Substitutions in a minibinder against an Isoptericola transglutaminase superfamily protein

The target is a transglutaminase superfamily protein from unclassified Isoptericola.

Target sequence: MSPRRQVGGLLRAARSGLVYLVAETGLRTVGLRRTAAVLGLRLGGAPGTTPRAAFDTARLTAGELRRLRIDRRVLRLRWVNGTCLRTALVLGHSLRSRDPQIVLGVRRDDGGHIRAHAWLRIDGTDLDPEGAAWLYREFEQAQTTGGSA

Starting minibinder sequence: MTKEEFEELVRAIAEIFDDLGDLDSEEIENMIKATLKEMGVDISDEEEKAKIFELVLSYYKKVRASGGKNRDKLMDEVLEEFEKSQ

The two are predicted to dock like this:
Amino acid sequence: MSPRRQVGGLLRAARSGLVYLVAETGLRTVGLRRTAAVLGLRLGGAPGTTPRAAFDTARLTAGELRRLRIDRRVLRLRWVNGTCLRTALVLGHSLRSRDPQIVLGVRRDDGGHIRAHAWLRIDGTDLDPEGAAWLYREFEQAQTTGGSA
Amino acid sequence: MTKEEFEELVRAIAEIFDDLGDLDSEEIENMIKATLKEMGVDISDEEEKAKIFELVLSYYKKVRASGGKNRDKLMDEVLEEFEKSQ
């Protein structure tokens, strides 16, 4: 690996770490709505919508795919609190030009406990690294968009 | 709403705190609505619904303030408040 490639990789990883710190700090201080907005995301889950199709990652550019791979590596570091919500925020920031929404949901697990999950929605399709979004009942966001569900 | 249903709701909120962490008040209300639907519970009386949401939001804020500690004590307190409201 050339020295230029090593420096580029480190800079991209440092950027991912910075975005994570913004997400973590924002969640602890100003909450999800403002944190998402700062990172270029909107909250999703409008009443009457039921998209279940998975986002086609073939639509992503090679640069976007590289960005997401680095983001996921940083989020798996032992000292990073890489919960599904933080993962959705960091990946969503990297894809912010595609107008991503953060979607939250709940389900009853096999043990009878209610569990929560967070993922991304882009163009009505779900991007969830865990592939579990279809199992969850979405939070409904109160949105008034004139003729939109 | 029965005490058993309310206890299940509060317990679910504590577990959701573990899954998602800190949420703002609007998202907590949306979470409560989704959780009630997942439990199959429908609260038709708007005054009862408002009281239930107030109690659960109060519980969540206290759990958040304690960093997820004292859940059993906070659960006992909110269940007592629920029973007084019956």

All structures and outcomes described here are computed predictions, and none comes from an experiment.

The first variant, E15S, is rated about level with the starting design, which remains the reference. Glu15, in binder helix 1, rests against target His113 and forms a salt bridge with target Arg115. Serine instead hydrogen bonds to Arg115 and to the backbone of target Ile114. Elsewhere, binder Glu27 loses contact with target Leu43, and binder Lys37 loses its salt bridge to target Glu140. The new hydrogen bonds may offset these losses, suggesting that position 15 can do without a charge.

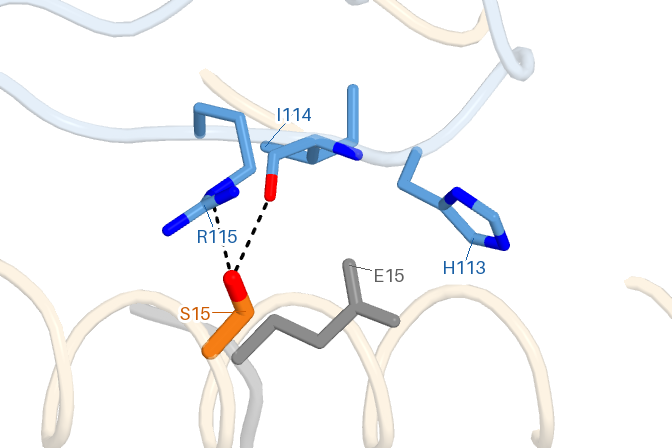
E15S, with the old side chain in gray, the new one in orange, and target His113, Ile114 and Arg115 in blue. Dashes in these pictures mark polar contacts in a single prediction; the text counts only contacts that most of the models share.

I13L is favored by the calculation and becomes the reference, so later variants carry Leu13. Neither isoleucine nor leucine at this helix 1 position makes a lasting contact with the target, so the contacts do not explain the gain. Leucine generally suits a helix better than the beta-branched isoleucine, and an effect on the binder's own fold is one possibility.

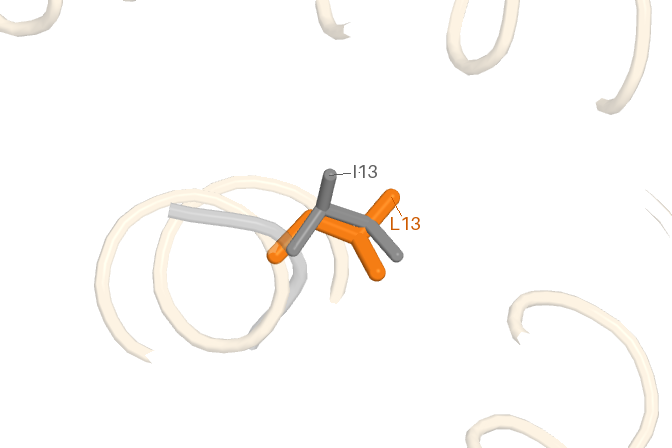
I13L, with no target residue near enough to be drawn.

M31I, in binder helix 2, is strongly disfavored. Both methionine and isoleucine lie against target Phe139, but the surroundings change. Binder Glu27 loses its salt bridge to target Arg33, while binder Glu26 and Asn30 gain contacts with target Ala142 and Glu140, respectively. A side chain that branches next to the backbone may be harder to accommodate here than flexible methionine, altering how the helix sits.

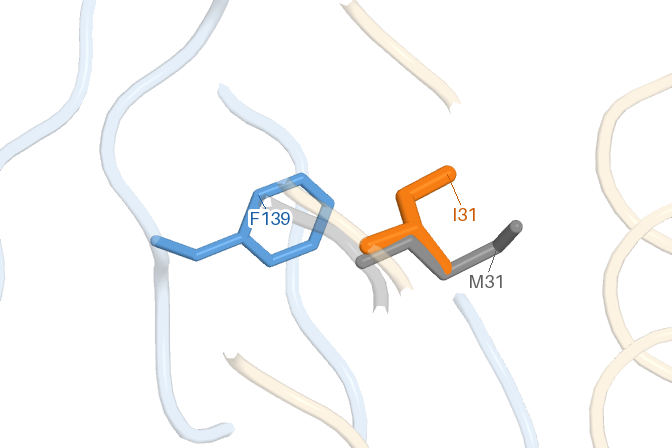
M31I beside target Phe139.

The calculation disfavors I16M. In the reference, Ile16 of binder helix 1 sits against target Ile114 and Ala116. Methionine keeps these contacts and also reaches target Val106 and Arg115. Touching more of the target's strands is therefore no advantage in itself, and the longer, more flexible chain may fit the available space less well.

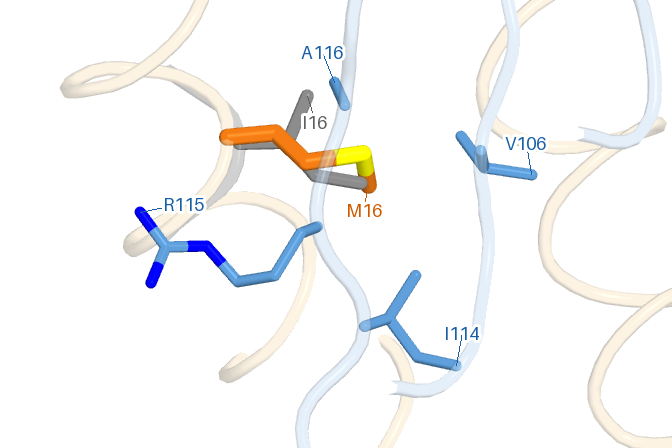
I16M among target Val106, Ile114, Arg115 and Ala116.

E15W is disfavored by a wide margin. In the current reference, binder Glu15 hydrogen bonds to target His113 and pairs with target Arg115, whereas tryptophan finds no stable partner. New contacts from binder Leu20 to target Leu104 and from binder Met39 to target Ile114 do not compensate. Unlike serine, the large ring offers no replacement for the polar interactions it removes, which probably accounts for the difference.

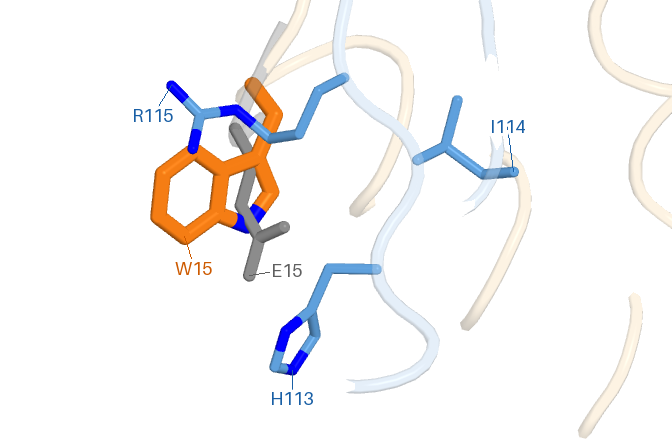
E15W with target His113, Ile114 and Arg115.

E15K is also disfavored, though less severely. Lysine gives up the interactions with target His113 and Arg115 and only grazes target Ile114. Binder Leu23 gains a contact with target Leu32, and binder Asp24 gains a salt bridge with target Arg33, without making up the loss. A positive side chain is likely a poor neighbor for Arg115.

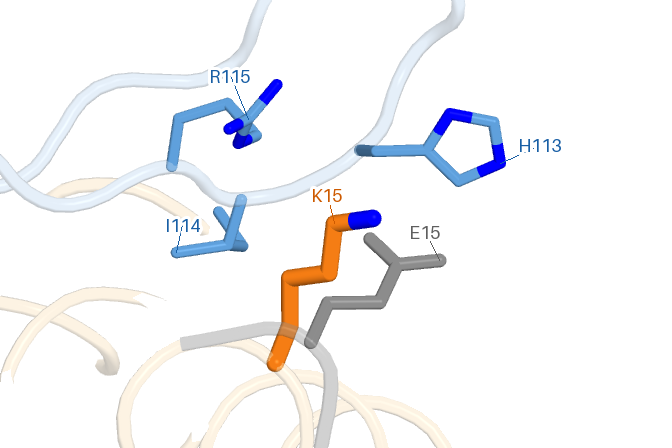
E15K with target His113, Ile114 and Arg115.

In binder helix 2, E26Y is disfavored relative to the reference. Glu26 forms a salt bridge with Arg33, on a helix of the target, while tyrosine makes only a glancing contact with target Ala142. The substitution appears to trade a useful charge pair for an aromatic ring that has little to rest on.

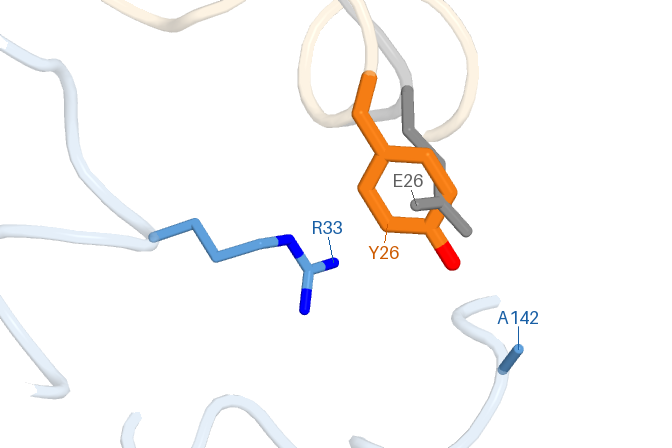
E26Y near target Arg33 and Ala142.

The calculation strongly disfavors E8Y. Glu8, in binder helix 1, pairs with target Arg108. Tyrosine instead hydrogen bonds to the backbone of target Gly112 and lies against that residue and target Ile114. Binder Leu23 also meets target Leu32, and binder Glu38 adds a backbone hydrogen bond with Arg108. That the variant fares so poorly despite these additions points to the importance of the lost salt bridge.

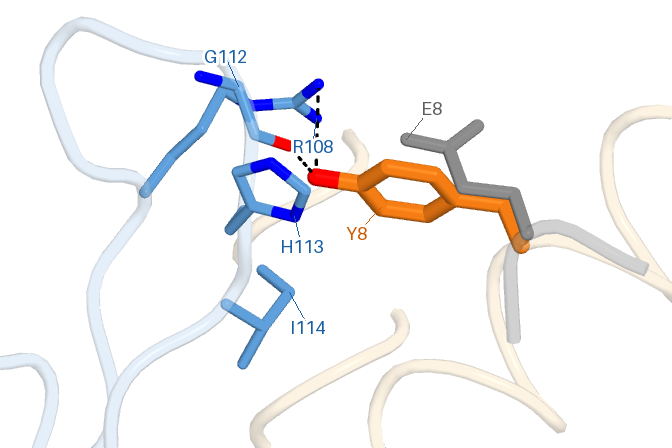
E8Y with target Arg108, Gly112, His113 and Ile114.

I16T makes no appreciable difference, and the reference keeps Ile16. Threonine holds the contact with target Ala116 but not the one with target Ile114, while binder Asp24 and Glu27 settle against target Gly31 and Leu32, respectively. Threonine is beta-branched like isoleucine. Taken with the methionine result, this suggests that a compact shape matters more at position 16 than extensive hydrophobic contact.

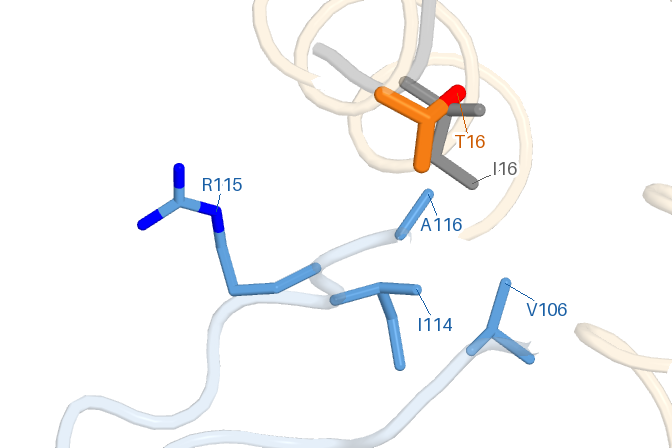
I16T among target Val106, Ile114, Arg115 and Ala116.

E8Q is heavily disfavored. Glutamine is nearly the size and shape of glutamate but has no charge, and the salt bridge with target Arg108 dwindles to a marginal contact. Binder Leu20 and Leu23 gain contacts with target Leu104 and Leu32, respectively, without rescuing the variant. This is a cleaner comparison than tyrosine offers, and it supports the inference that position 8 needs its negative charge.

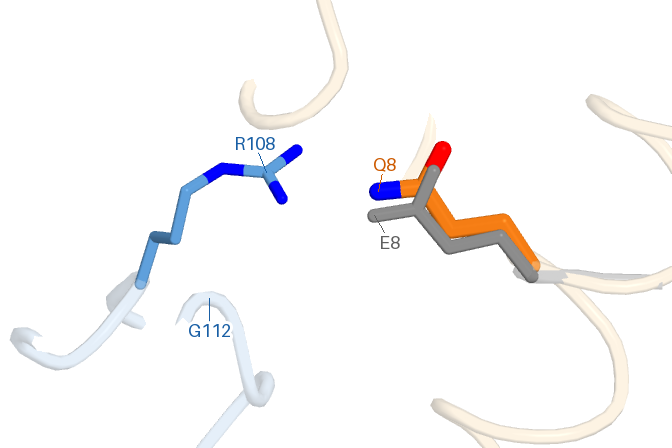
E8Q near target Arg108 and Gly112.

K37R, in binder helix 2, is strongly disfavored by the calculation. Lys37 lies along target Arg137 and forms a salt bridge with target Glu140. Arginine loses the bridge and merely brushes Arg137, although binder Leu20 and Leu23 again pick up target Leu104 and Leu32. Positive charge alone is not enough, perhaps because the broad guanidinium group cannot sit beside Arg137 as the slimmer lysine does.

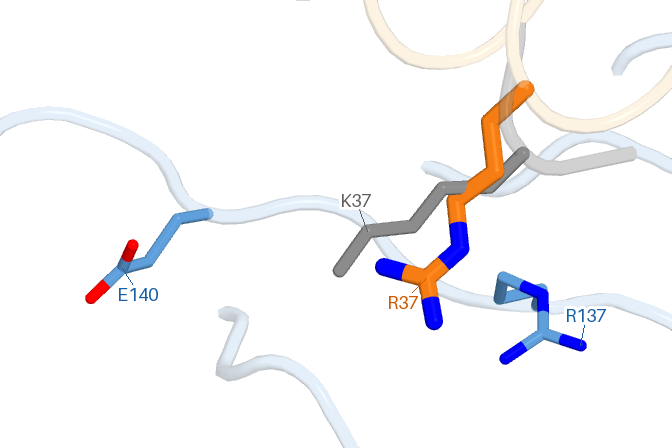
K37R with target Arg137 and Glu140.

D24F, in the loop between binder helices 1 and 2, is also disfavored by a large margin. Asp24 only skims target Gly31, Leu32 and Arg33, whereas phenylalanine lies against target Thr29, Val30 and Gly31. No firm interaction is lost, so the contacts give no clear explanation. The loop may depend on a small polar residue, or benefit from a negative charge near Arg33.

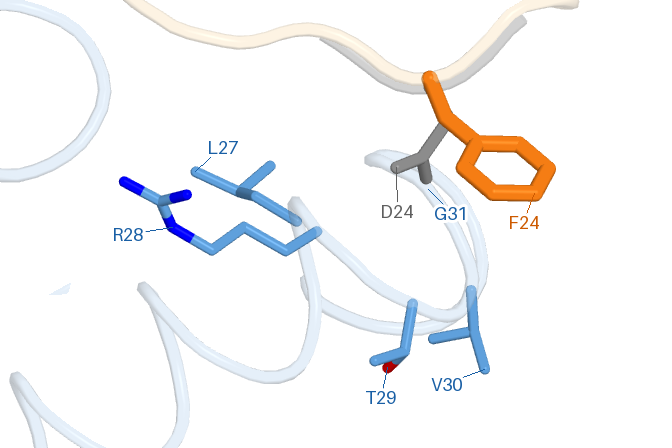
D24F, with the old binder superimposed on the new pose, beside target Leu27, Arg28, Thr29, Val30 and Gly31.

The charge reversal E26K is disfavored. The salt bridge from binder Glu26 to target Arg33 disappears, and lysine makes no persistent contact in its place. Since tyrosine and lysine both lose this bridge and both fall behind the reference, the simplest reading is that position 26 benefits from an acid facing Arg33.

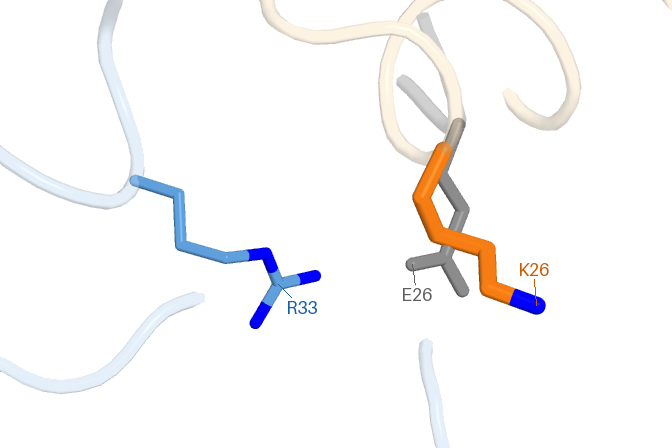
E26K near target Arg33.

At the neighboring position, the calculation disfavors E27I. Binder Glu27 forms a salt bridge with target Arg33, touches target Leu43 and hydrogen bonds to target Gln141. Isoleucine retains only a nonpolar contact with Gln141. Binder Leu20, Leu23 and Asn30 gain contacts with target Leu104, Leu32 and Glu140, respectively, but these seem insufficient to replace the polar interactions of the glutamate.

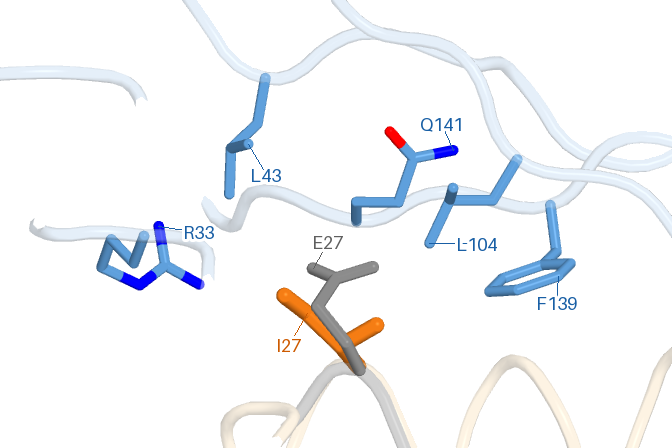
E27I with target Arg33, Leu43, Leu104, Phe139 and Gln141.

M31F is disfavored as well. Phenylalanine keeps the contact that binder Met31 makes with target Phe139 and extends to target Val106. An aromatic ring looks like a chemical match for these hydrophobic neighbors, yet its rigid bulk may, like the branching of isoleucine, keep helix 2 from settling against the target.

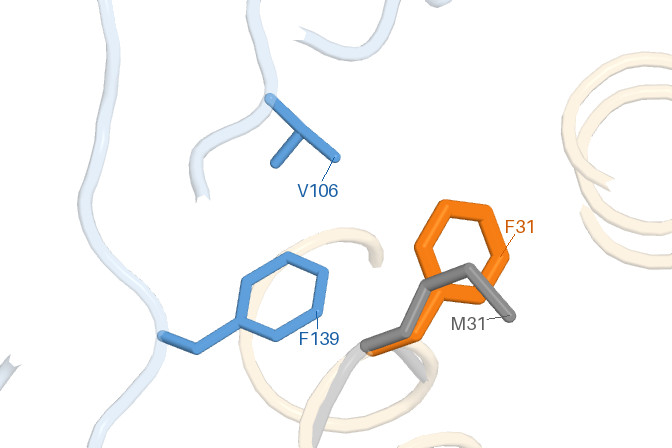
M31F beside target Val106 and Phe139.

M31G is favored by the calculation, and the new reference carries I13L+M31G. With no side chain, binder Gly31 hardly reaches target Phe139. The gains appear in the preceding binder loop, where Leu23 meets target Leu104, and Asp24 rests on target Gly31 and hydrogen bonds to the backbone of target Leu32. Glycine usually costs helix stability, but here removing bulk may let the helix and loop sit more snugly, a reading consistent with both the isoleucine and phenylalanine results.

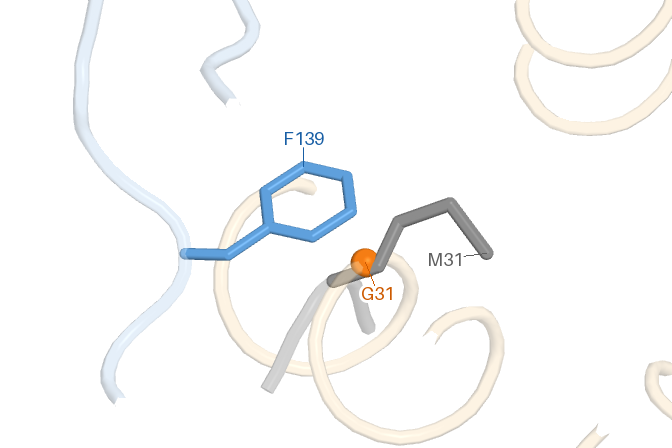
M31G beside target Phe139.

Against this reference, E15Q is neither favored nor disfavored, and Glu15 stays. The salt bridge to target Arg115 gives way to simple side-chain contact with the same residue. As with serine, a neutral polar residue is tolerated at binder position 15. The same substitution is very costly at position 8, so salt bridges that look alike need not be equally valuable.

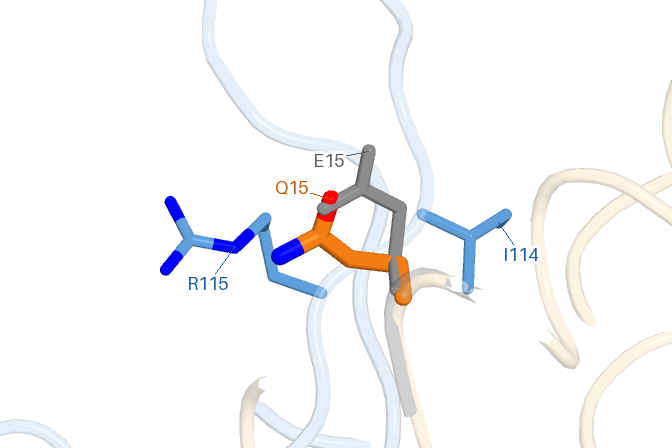
E15Q with target Ile114 and Arg115.

E27I, now made alongside Gly31, comes out about even with the reference and is not carried forward. Here binder Glu27 touches target Leu32 and Leu43 and hydrogen bonds to target Gln141, while isoleucine lies against target Leu43 and Phe139. The binder also shifts on the target. Its Glu8 gains contact with target Ile114, including a hydrogen bond to that residue's backbone, and its Glu15 lies against target Arg115. Binder Ile16 leaves target Val106, and binder Asp19 loses its polar links to target Arg115 and Ala116. Glu27 already lacks the bridge to target Arg33 in this reference, which may be why replacing it costs less than before, though the shift complicates the comparison.

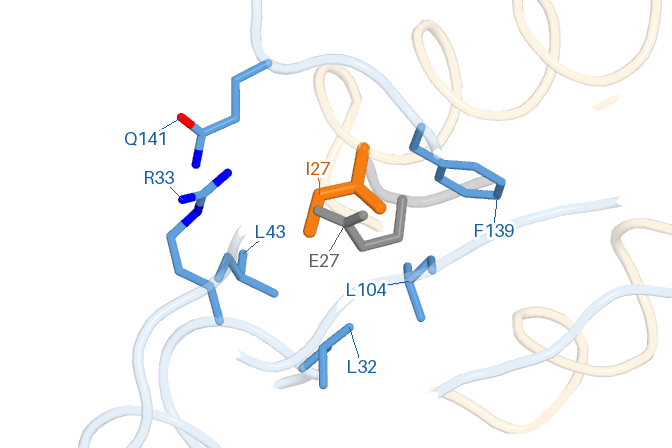
E27I with target Leu32, Arg33, Leu43, Leu104, Phe139 and Gln141.

D19F is strongly disfavored, leaving the reference unchanged. Asp19, in binder helix 1, forms a salt bridge with target Arg115 and both touches target Ala116 and hydrogen bonds to its backbone. Phenylalanine loses the polar interactions, instead contacting target Cys84 and Ala116 and hydrogen bonding through its own backbone to target Arg86. Binder Leu20 loses its backbone hydrogen bond to Arg86, and binder Asp24 loses its hold on target Gly31 and Leu32. The ring seems both to remove a polar anchor and to unsettle the adjoining loop.

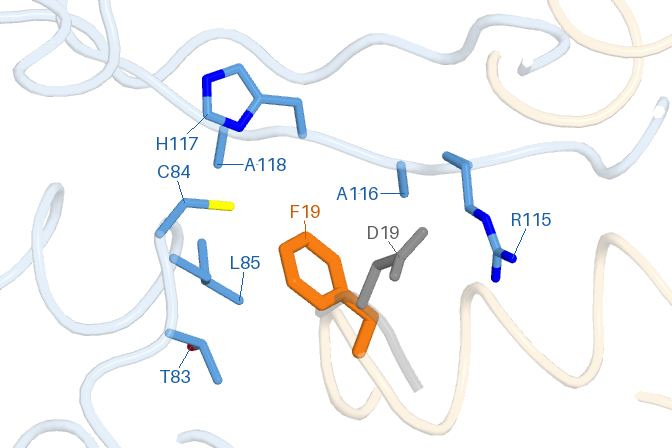
D19F with nearby target residues, including Cys84, Leu85, Arg115, Ala116 and His117.

The best design overall is I13L+M31G, which the calculation strongly favors over the starting design and whose interface is predicted with confidence.

Final minibinder sequence: MTKEEFEELVRALAEIFDDLGDLDSEEIENGIKATLKEMGVDISDEEEKAKIFELVLSYYKKVRASGGKNRDKLMDEVLEEFEKSQ

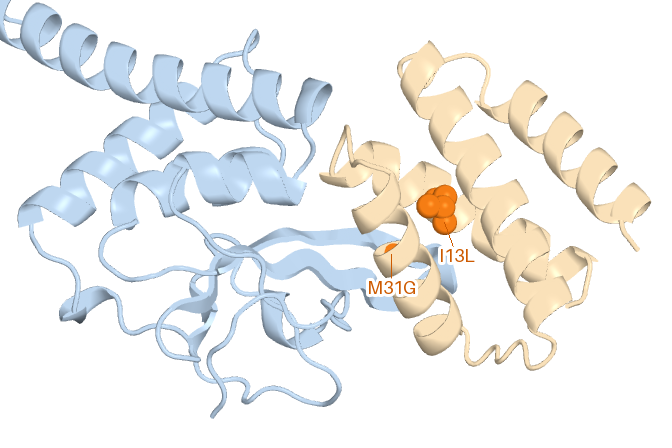
The whole final complex, with the target in pale blue, the binder in pale orange and the I13L+M31G positions as orange spheres.

For this target, the predictions favor a binder that sets acidic side chains opposite the target's arginines, around a closely fitting nonpolar center. The clearest case is binder Glu8 facing target Arg108, where even glutamine is a poor replacement. They also favor keeping binder Asp19 against target Arg115 and the Ala116 backbone, binder Glu26 against target Arg33, and the small loop residue Asp24 beside target Gly31 and Leu32. At binder position 37, lysine is preferred to arginine for pairing with target Glu140.

In the modelled center, binder Ala12, Ile16, Leu20, Leu23 and Thr35 cover target strand residues including Leu104, Val106, Ile114 and Ala116, while binder Asn30 and Ala34 cover target Phe139. Of these binder positions only 16 is varied, and it suits a compact residue such as isoleucine or threonine. Further salt bridges, from binder Asp22 to target Arg28 and Arg86 and from binder Glu38 to target Arg137, are likewise modelled but untested. The predictions favor glycine at binder position 31 and leucine at position 13, which has no lasting target contact. Position 15 accepts glutamate, glutamine or serine, and position 27 tolerates isoleucine with Gly31 but not with Met31. The choices to avoid, by these calculations, are aromatic rings in place of the binder's interface acids, lysine at 15 or 26, methionine at 16, and branched or bulky side chains at 31.